# An antibody against the helical face of a STAS domain

A histidine sat at the heart of this site, projecting from a helix with a ring that could both pack against side chains and form hydrogen bonds. It belonged to a STAS domain-containing protein, and the binder was an antibody Fv. All structures and binding outcomes here were computational estimates, and none was measured.

Target sequence: MVPSLQLDTRVAPGCTTLVISGECDQDDVEVLEQALTVVVEGSSPVLIVDVSRLLFGDSVLLHFLLSAQRAQTAAGGRLEVRGPLAPAVERLLRETGTYEAFTVTGAGDAA

Starting antibody: VH: QVQLQESGPGLVKPSETLSLTCTVSGFSVSTYFWHWVRQAPGKGLEWLGVIFDKIFSAYNTPFTSRLTISVDTSKNQFSLKLSSVTAADTAVYYCARERFLYFDHWGQGTLVTVSS VL: EIVLTQSPDFQSVTPKEKVTITCRASQSVKTGLHWYQQKPDQSPKLLIKHASTLHSGIPSRFSGSGSGTDFTLTINSLEAEDAATYYCQQTYSSPPTFGQGTKLEIK

Numbering runs sequentially along each chain, with antibody residues labelled heavy or light. Each candidate was compared with the parent sequence, the best design up to that point.

In the starting model the histidine, target H63, met heavy F33, E98 and L101. Heavy F100 lay in a mostly hydrophobic patch between two target helices, CDR-H2 covered target L66 and its surroundings, and the light chain reached the loop carrying target D25 and Q26.

## The heavy loops on the target helices

Where heavy I55V + heavy F56Y + light G32R were introduced, predicted affinity fell sharply. Heavy I55 had rested against target A101 and heavy F56 against target T96 and T98, while light G32 had grazed target Q26. The candidate could not be placed reliably on the target, so there were no new contacts to show which substitution was responsible.

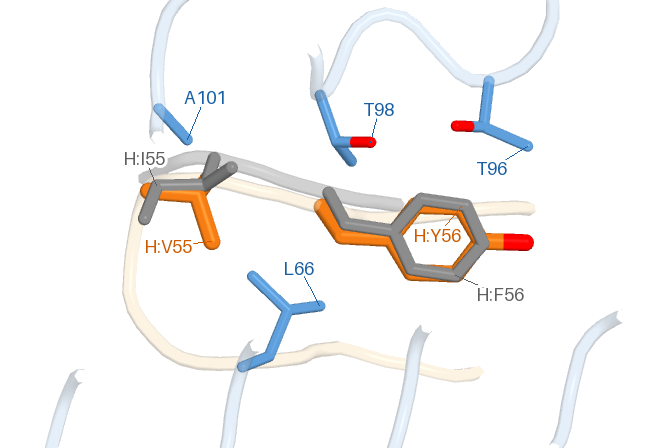
Heavy I55V + F56Y near target L66, T96, T98 and A101, with old side chains in gray, new ones in orange and target residues in blue. The close-ups each come from a single predicted structure, whose polar contacts are dashed; the description keeps to bonds found in a majority of the models.

According to the prediction, heavy R99F + heavy F100L + light P96W bound better than the parent sequence. Heavy position 99 exchanged a salt bridge with target E33 for packing against target E33 and L36. Heavy L100 kept the phenylalanine's contacts with target V29, L32, E33, V60 and F64 and added H63. Light W96 also reached that histidine, where proline had made no lasting contact.

Meanwhile light K49 formed its own salt bridge with target E33, so the interface may have gained nonpolar packing without leaving that charge unpaired. All three substitutions were carried forward.

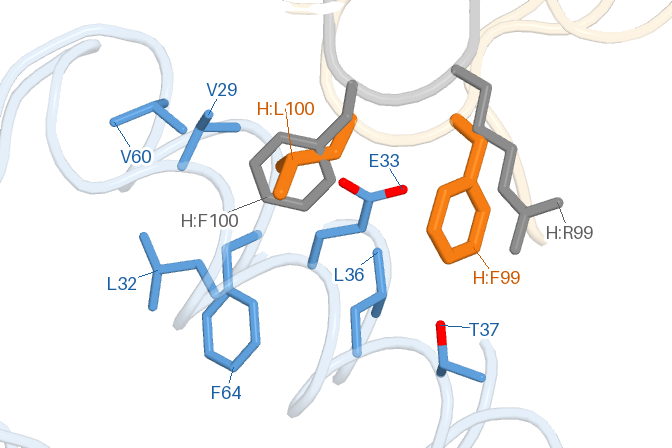
Heavy R99F + F100L with target V29, L32, E33, L36, V60 and F64.

## Around target H63, L66 and R70

Heavy F52L + light Y92F rendered the antibody a far weaker binder in the model. Heavy F52 had covered target L66, S67 and R70, and light Y92 had leaned on target Q26. One substitution removed a ring and the other a hydroxyl, but without a dependable complex their effects could not be separated.

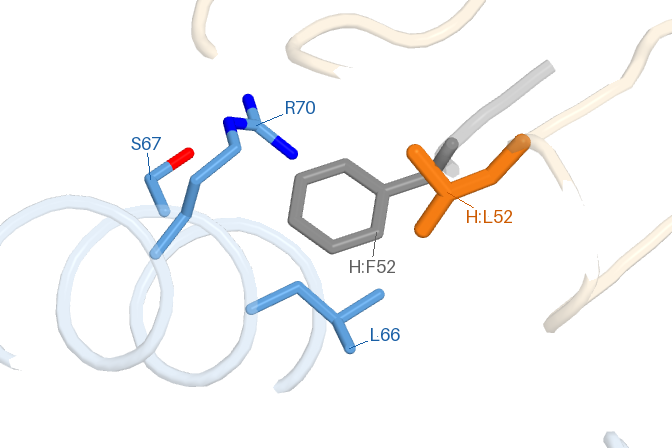
Heavy F52L beside target L66, S67 and R70.

With heavy F33Y + heavy F56G + light G32N, computed affinity dropped steeply, and no convincing binding mode emerged. Heavy F33 had packed against target H63 and L66, where an added hydroxyl might have been hard to accommodate. Glycine removed the heavy F56 ring that had touched target T98, and light N32 added bulk near target Q26.

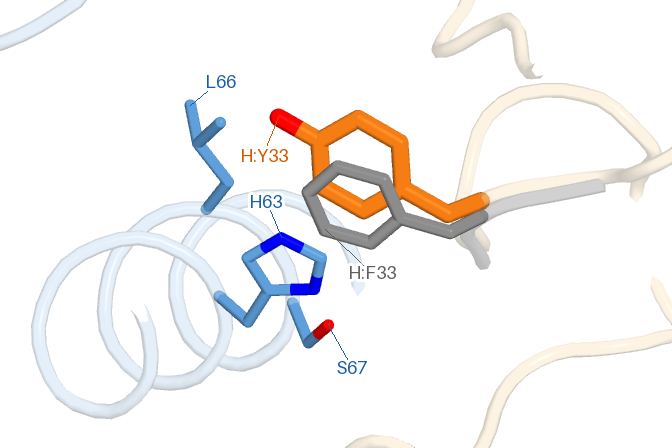
Heavy F33Y, laid onto the parent sequence's pose, with target H63, L66 and S67.

The heavy F52L + heavy I55V + light S94Y candidate was predicted to bind about as well as the parent sequence, and was not adopted. Heavy L52 held target L66 and R70 but lost S67, while heavy V55 only brushed target L66 and A101, which isoleucine had packed against. Light Y94 gained a hydrogen bond to target H63, and the heavy D53 backbone gained one to target R70. These bonds may have offset the looser packing.

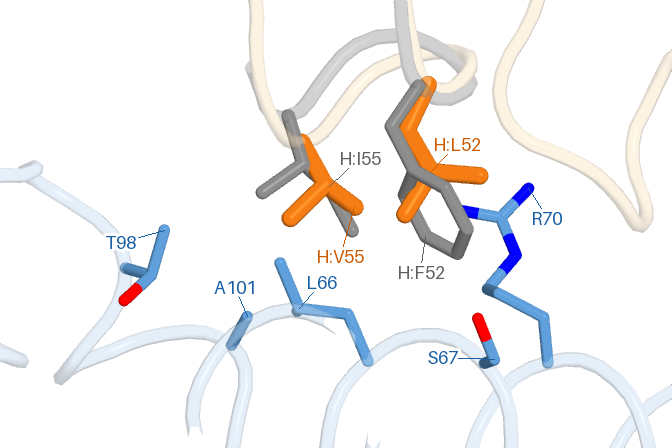
Heavy F52L + I55V with target L66, S67, R70, T98 and A101.

Heavy F52Q + heavy L101H + light T91Y made expected binding much weaker and left the antibody's position uncertain. Heavy L101 had sat against target V60 and H63, and heavy F52 against the stretch around target L66, so polar side chains may have suited these places poorly. Light T91 had bonded to target Q26 through its backbone, an arrangement a bulky tyrosine could have disturbed.

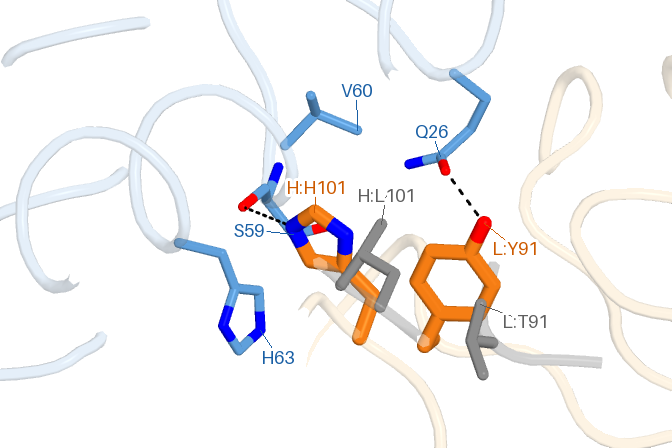
Heavy L101H + light T91Y near target Q26, S59, V60 and H63.

Where heavy Y32W + F33N + L101S were made, modelled affinity plunged. Heavy Y32 had only skimmed target V40, but heavy F33 and L101 had both packed against target H63. No trustworthy complex resulted, plausibly because smaller polar side chains stripped away the histidine's nonpolar surroundings.

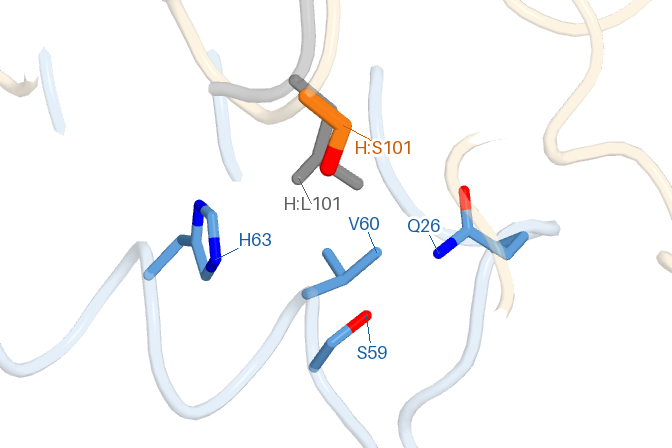
Heavy L101S with target Q26, S59, V60 and H63.

The prediction put heavy F52W + light H50W far below the parent sequence in binding. Both positions had already made contact, heavy F52 with target L66, S67 and R70, and light H50 with target V29. Tryptophan may have been too large at either, though the model was too uncertain to confirm a clash.

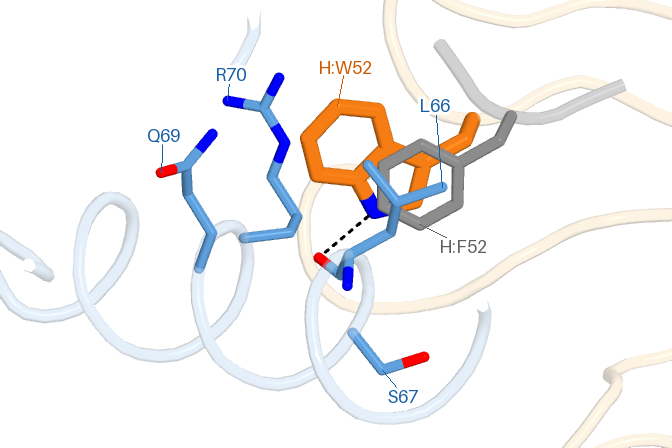
Heavy F52W beside target L66, S67, Q69 and R70.

## CDR-H3 and its neighbouring loops

Heavy K54G + F99R + L100F left the antibody less potent in predicted binding. Heavy position 54 had no steady hold on the target either way, and heavy F100 touched the same residues as the leucine. The restored heavy R99, however, gave up the packing on target E33 and L36 without recovering its salt bridge, and heavy Y102 lost its hydrogen bond to target E33. A looser grip around that glutamate was a likely explanation.

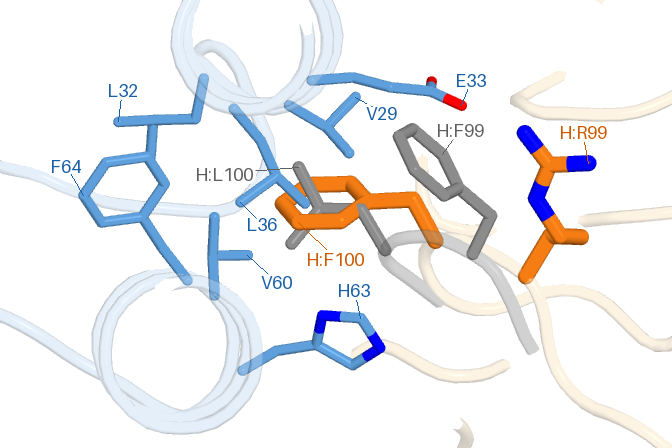
Heavy F99R + L100F among target V29, L32, E33, L36, V60, H63 and F64.

With heavy T31V + F52N + I55V, expected affinity fell a long way, and the candidate had no well-defined placement. Heavy T31 had contacted target R70 and A71, while heavy F52 and I55 had shared target L66. Shortening both CDR-H2 side chains and making one polar may have left that leucine poorly covered.

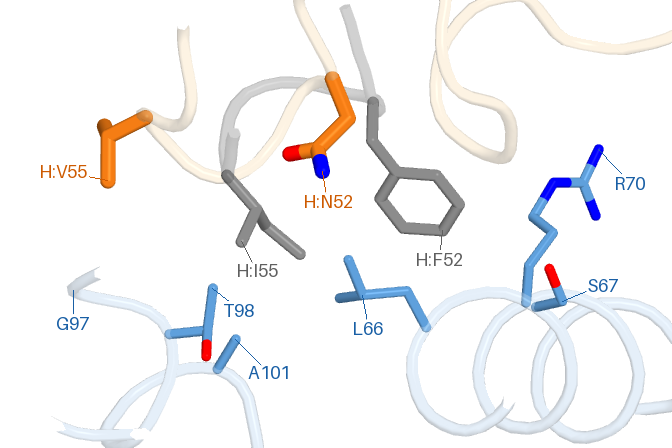
Heavy F52N + I55V with target L66, S67, R70, T98 and A101.

As modelled, heavy T31L + F33M bound much worse than the parent sequence. Leucine added bulk next to target R70 and A71, and flexible methionine replaced the flat ring that had lain against target H63 and L66. Either could have spoiled the fit, and no reliable structure was available to tell them apart.

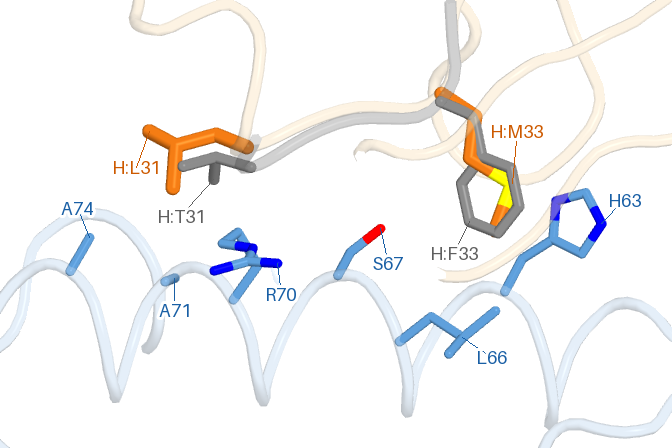
Heavy T31L + F33M near target H63, L66, R70 and A71.

Heavy F52W + heavy E98R + light K49Y greatly weakened predicted binding, leaving no credible complex. Heavy E98 had hydrogen-bonded to target H63, and light K49, a framework residue, had paired with target E33. Reversing the first charge and removing the second probably broke those pairings, while tryptophan again enlarged the side chain facing target L66.

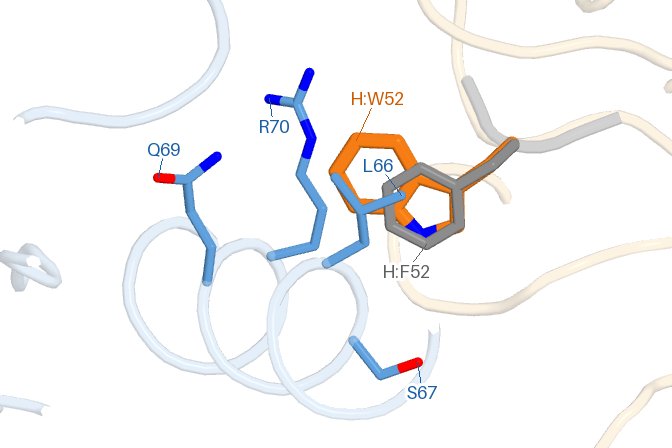
Heavy F52W, superimposed on the parent sequence's pose, with target L66, S67, Q69 and R70.

Where heavy S30Y + F33Q + E98T were combined, computed affinity declined severely, and the binding geometry was unresolved. Heavy S30 had made only glancing contact with target R70. The likelier trouble lay at target H63, which stood to lose both the ring of heavy F33 and the hydrogen bond from heavy E98.

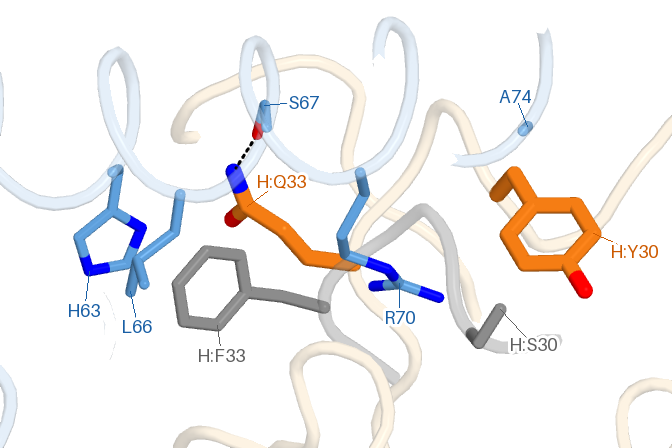
Heavy S30Y + F33Q with target H63, L66, S67, R70 and A74.

## From the rim to the central histidine

According to the prediction, heavy T31V + F52L + K54D bound better than the parent sequence. Heavy V31 kept the threonine's contacts with target R70 and A71, heavy L52 retained target L66 and R70 but not S67, and heavy I55 lost its packing on target A101. Heavy D54, like the lysine, made no persistent contact.

The contacts therefore did not explain the gain, although replacing a positive charge with a negative one may have suited the region around target R70. This candidate became the parent sequence.

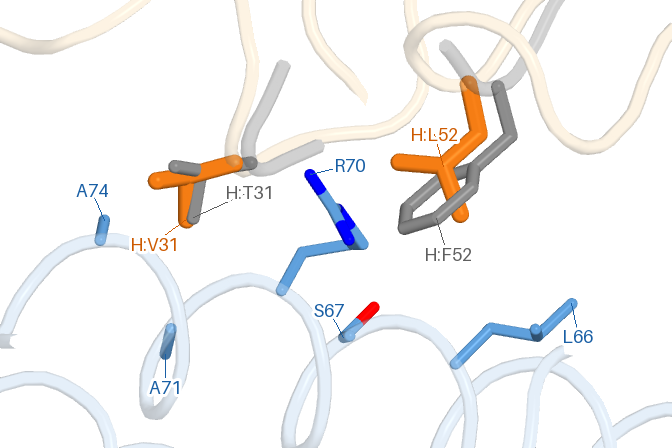
Heavy T31V + F52L beside target L66, S67, R70, A71 and A74.

Heavy W34M + light S94Y rendered the antibody more potent in modelled binding, and both substitutions were kept. Light Y94 hydrogen-bonded to target H63, which the short serine had not engaged. Heavy position 34 had no stable target contact before or after, so any effect there was probably indirect. The new bond may have helped, but it had also appeared in an earlier candidate that merely matched its parent sequence.

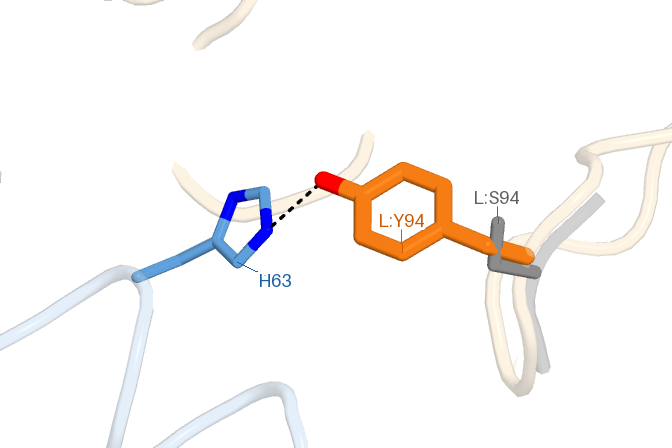
Light S94Y with target H63.

## The helix carrying target E30, E33 and T37

With heavy F99L + heavy L100F + light T53Y, predicted affinity dropped sharply. Heavy F99 had by then spanned target E33, L36 and T37, whereas leucine scarcely reached E33. Heavy F100 lacked the contact that heavy L100 had made with target L36, and light Y53 replaced a hydrogen bond to target E30 with simple packing. The damage seemed to be spread along this helix.

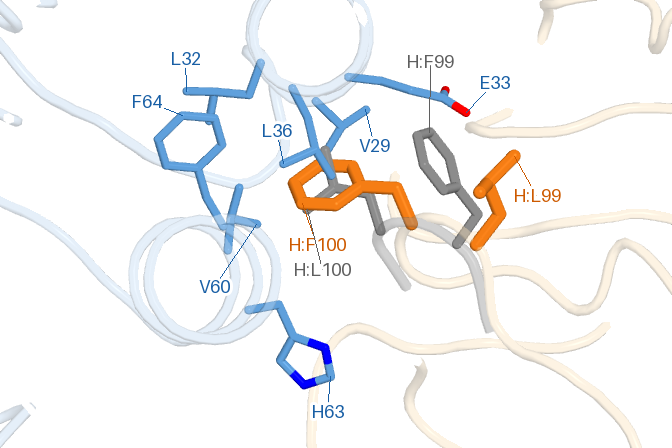
Heavy F99L + L100F among target V29, L32, E33, L36, V60, H63 and F64.

The heavy V31I + L52F + F99R candidate was computed to bind worse than the parent sequence. Heavy position 31 shifted from target A71 to R70, and heavy position 52 kept the same partners. Heavy R99 merely grazed target E33 and T37, where the ring had packed. Heavy L100 also lost target L36 and light K49 lost its salt bridge, again suggesting that arginine fitted this region less well than phenylalanine.

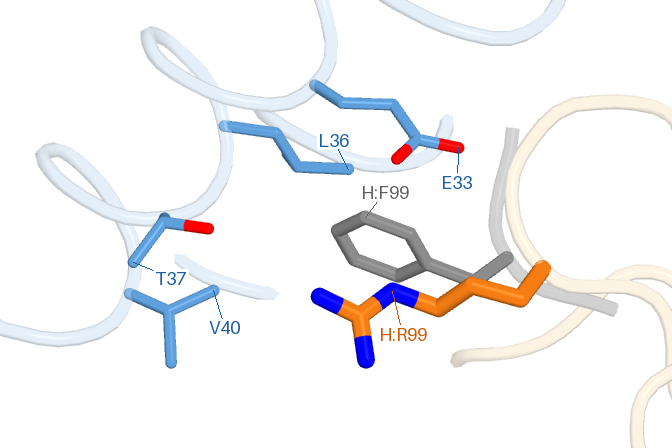
Heavy F99R beside target E33, L36, T37 and V40.

Heavy F99Y + light G32V + light T53Q made the antibody a much poorer predicted binder. Heavy Y99 preserved the ring's packing and added hydrogen bonds to target T37, although heavy L100 lost target L36. Light Q53 lacked the threonine's hydrogen bond to target E30, and light V32 made no steady contact where glycine had brushed target Q26.

The light K30 salt bridge to target D25 and the light T91 backbone bond to target Q26 also disappeared. Losses along the light chain may thus have outweighed a local gain.

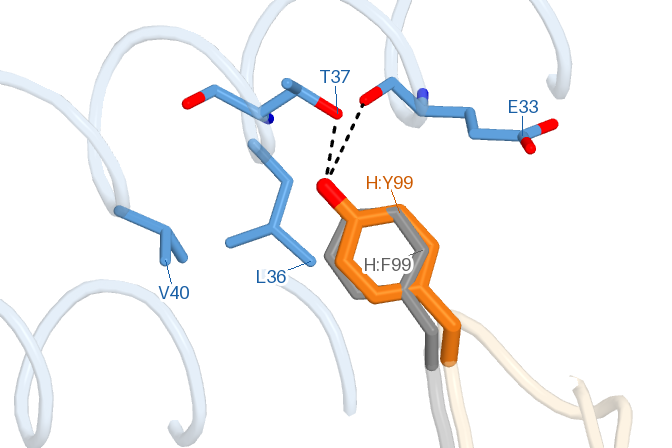
Heavy F99Y beside target E33, L36, T37 and V40.

## The whole interface

The best design carried heavy T31V + W34M + F52L + K54D + R99F + F100L and light S94Y + P96W. It was predicted to bind far better than the starting antibody, and its interface was modelled with confidence.

Final antibody: VH: QVQLQESGPGLVKPSETLSLTCTVSGFSVSVYFMHWVRQAPGKGLEWLGVILDDIFSAYNTPFTSRLTISVDTSKNQFSLKLSSVTAADTAVYYCAREFLLYFDHWGQGTLVTVSS VL: EIVLTQSPDFQSVTPKEKVTITCRASQSVKTGLHWYQQKPDQSPKLLIKHASTLHSGIPSRFSGSGSGTDFTLTINSLEAEDAATYYCQQTYSYPWTFGQGTKLEIK

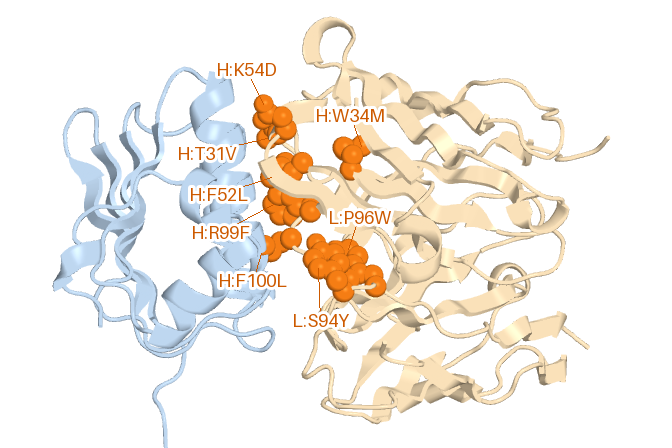
The final complex, with the target in pale blue, the antibody in pale orange and side chains that differ from the start as orange spheres.

Because substitutions always came in groups, preferences at single positions remained inferences. The predictions favored enclosing target H63 with nonpolar side chains at heavy F33, heavy L101 and light W96, and with hydrogen-bond partners at heavy E98 and light Y94. Between the helices they favored leucine at heavy 100, beside a phenylalanine at heavy 99 lying across target E33, L36 and T37.

Around target L66, R70 and A71, they favored the aliphatic heavy V31, L52 and I55 and the ring of heavy F56, with heavy D53 pairing with the arginine. The target's acidic edge was best matched by lysines and hydroxyls: light K30 for target D25, light T31 for target D27, light T53 for target E30, and light K49 with heavy Y102 for target E33.

The predictions went against every combination that replaced heavy F33, F56, E98 or L101, put tryptophan or a polar amide at heavy 52, or enlarged light G32 or T53. Overall, they favored close packing on the helices and the central histidine, with the light chain's polar contacts left intact.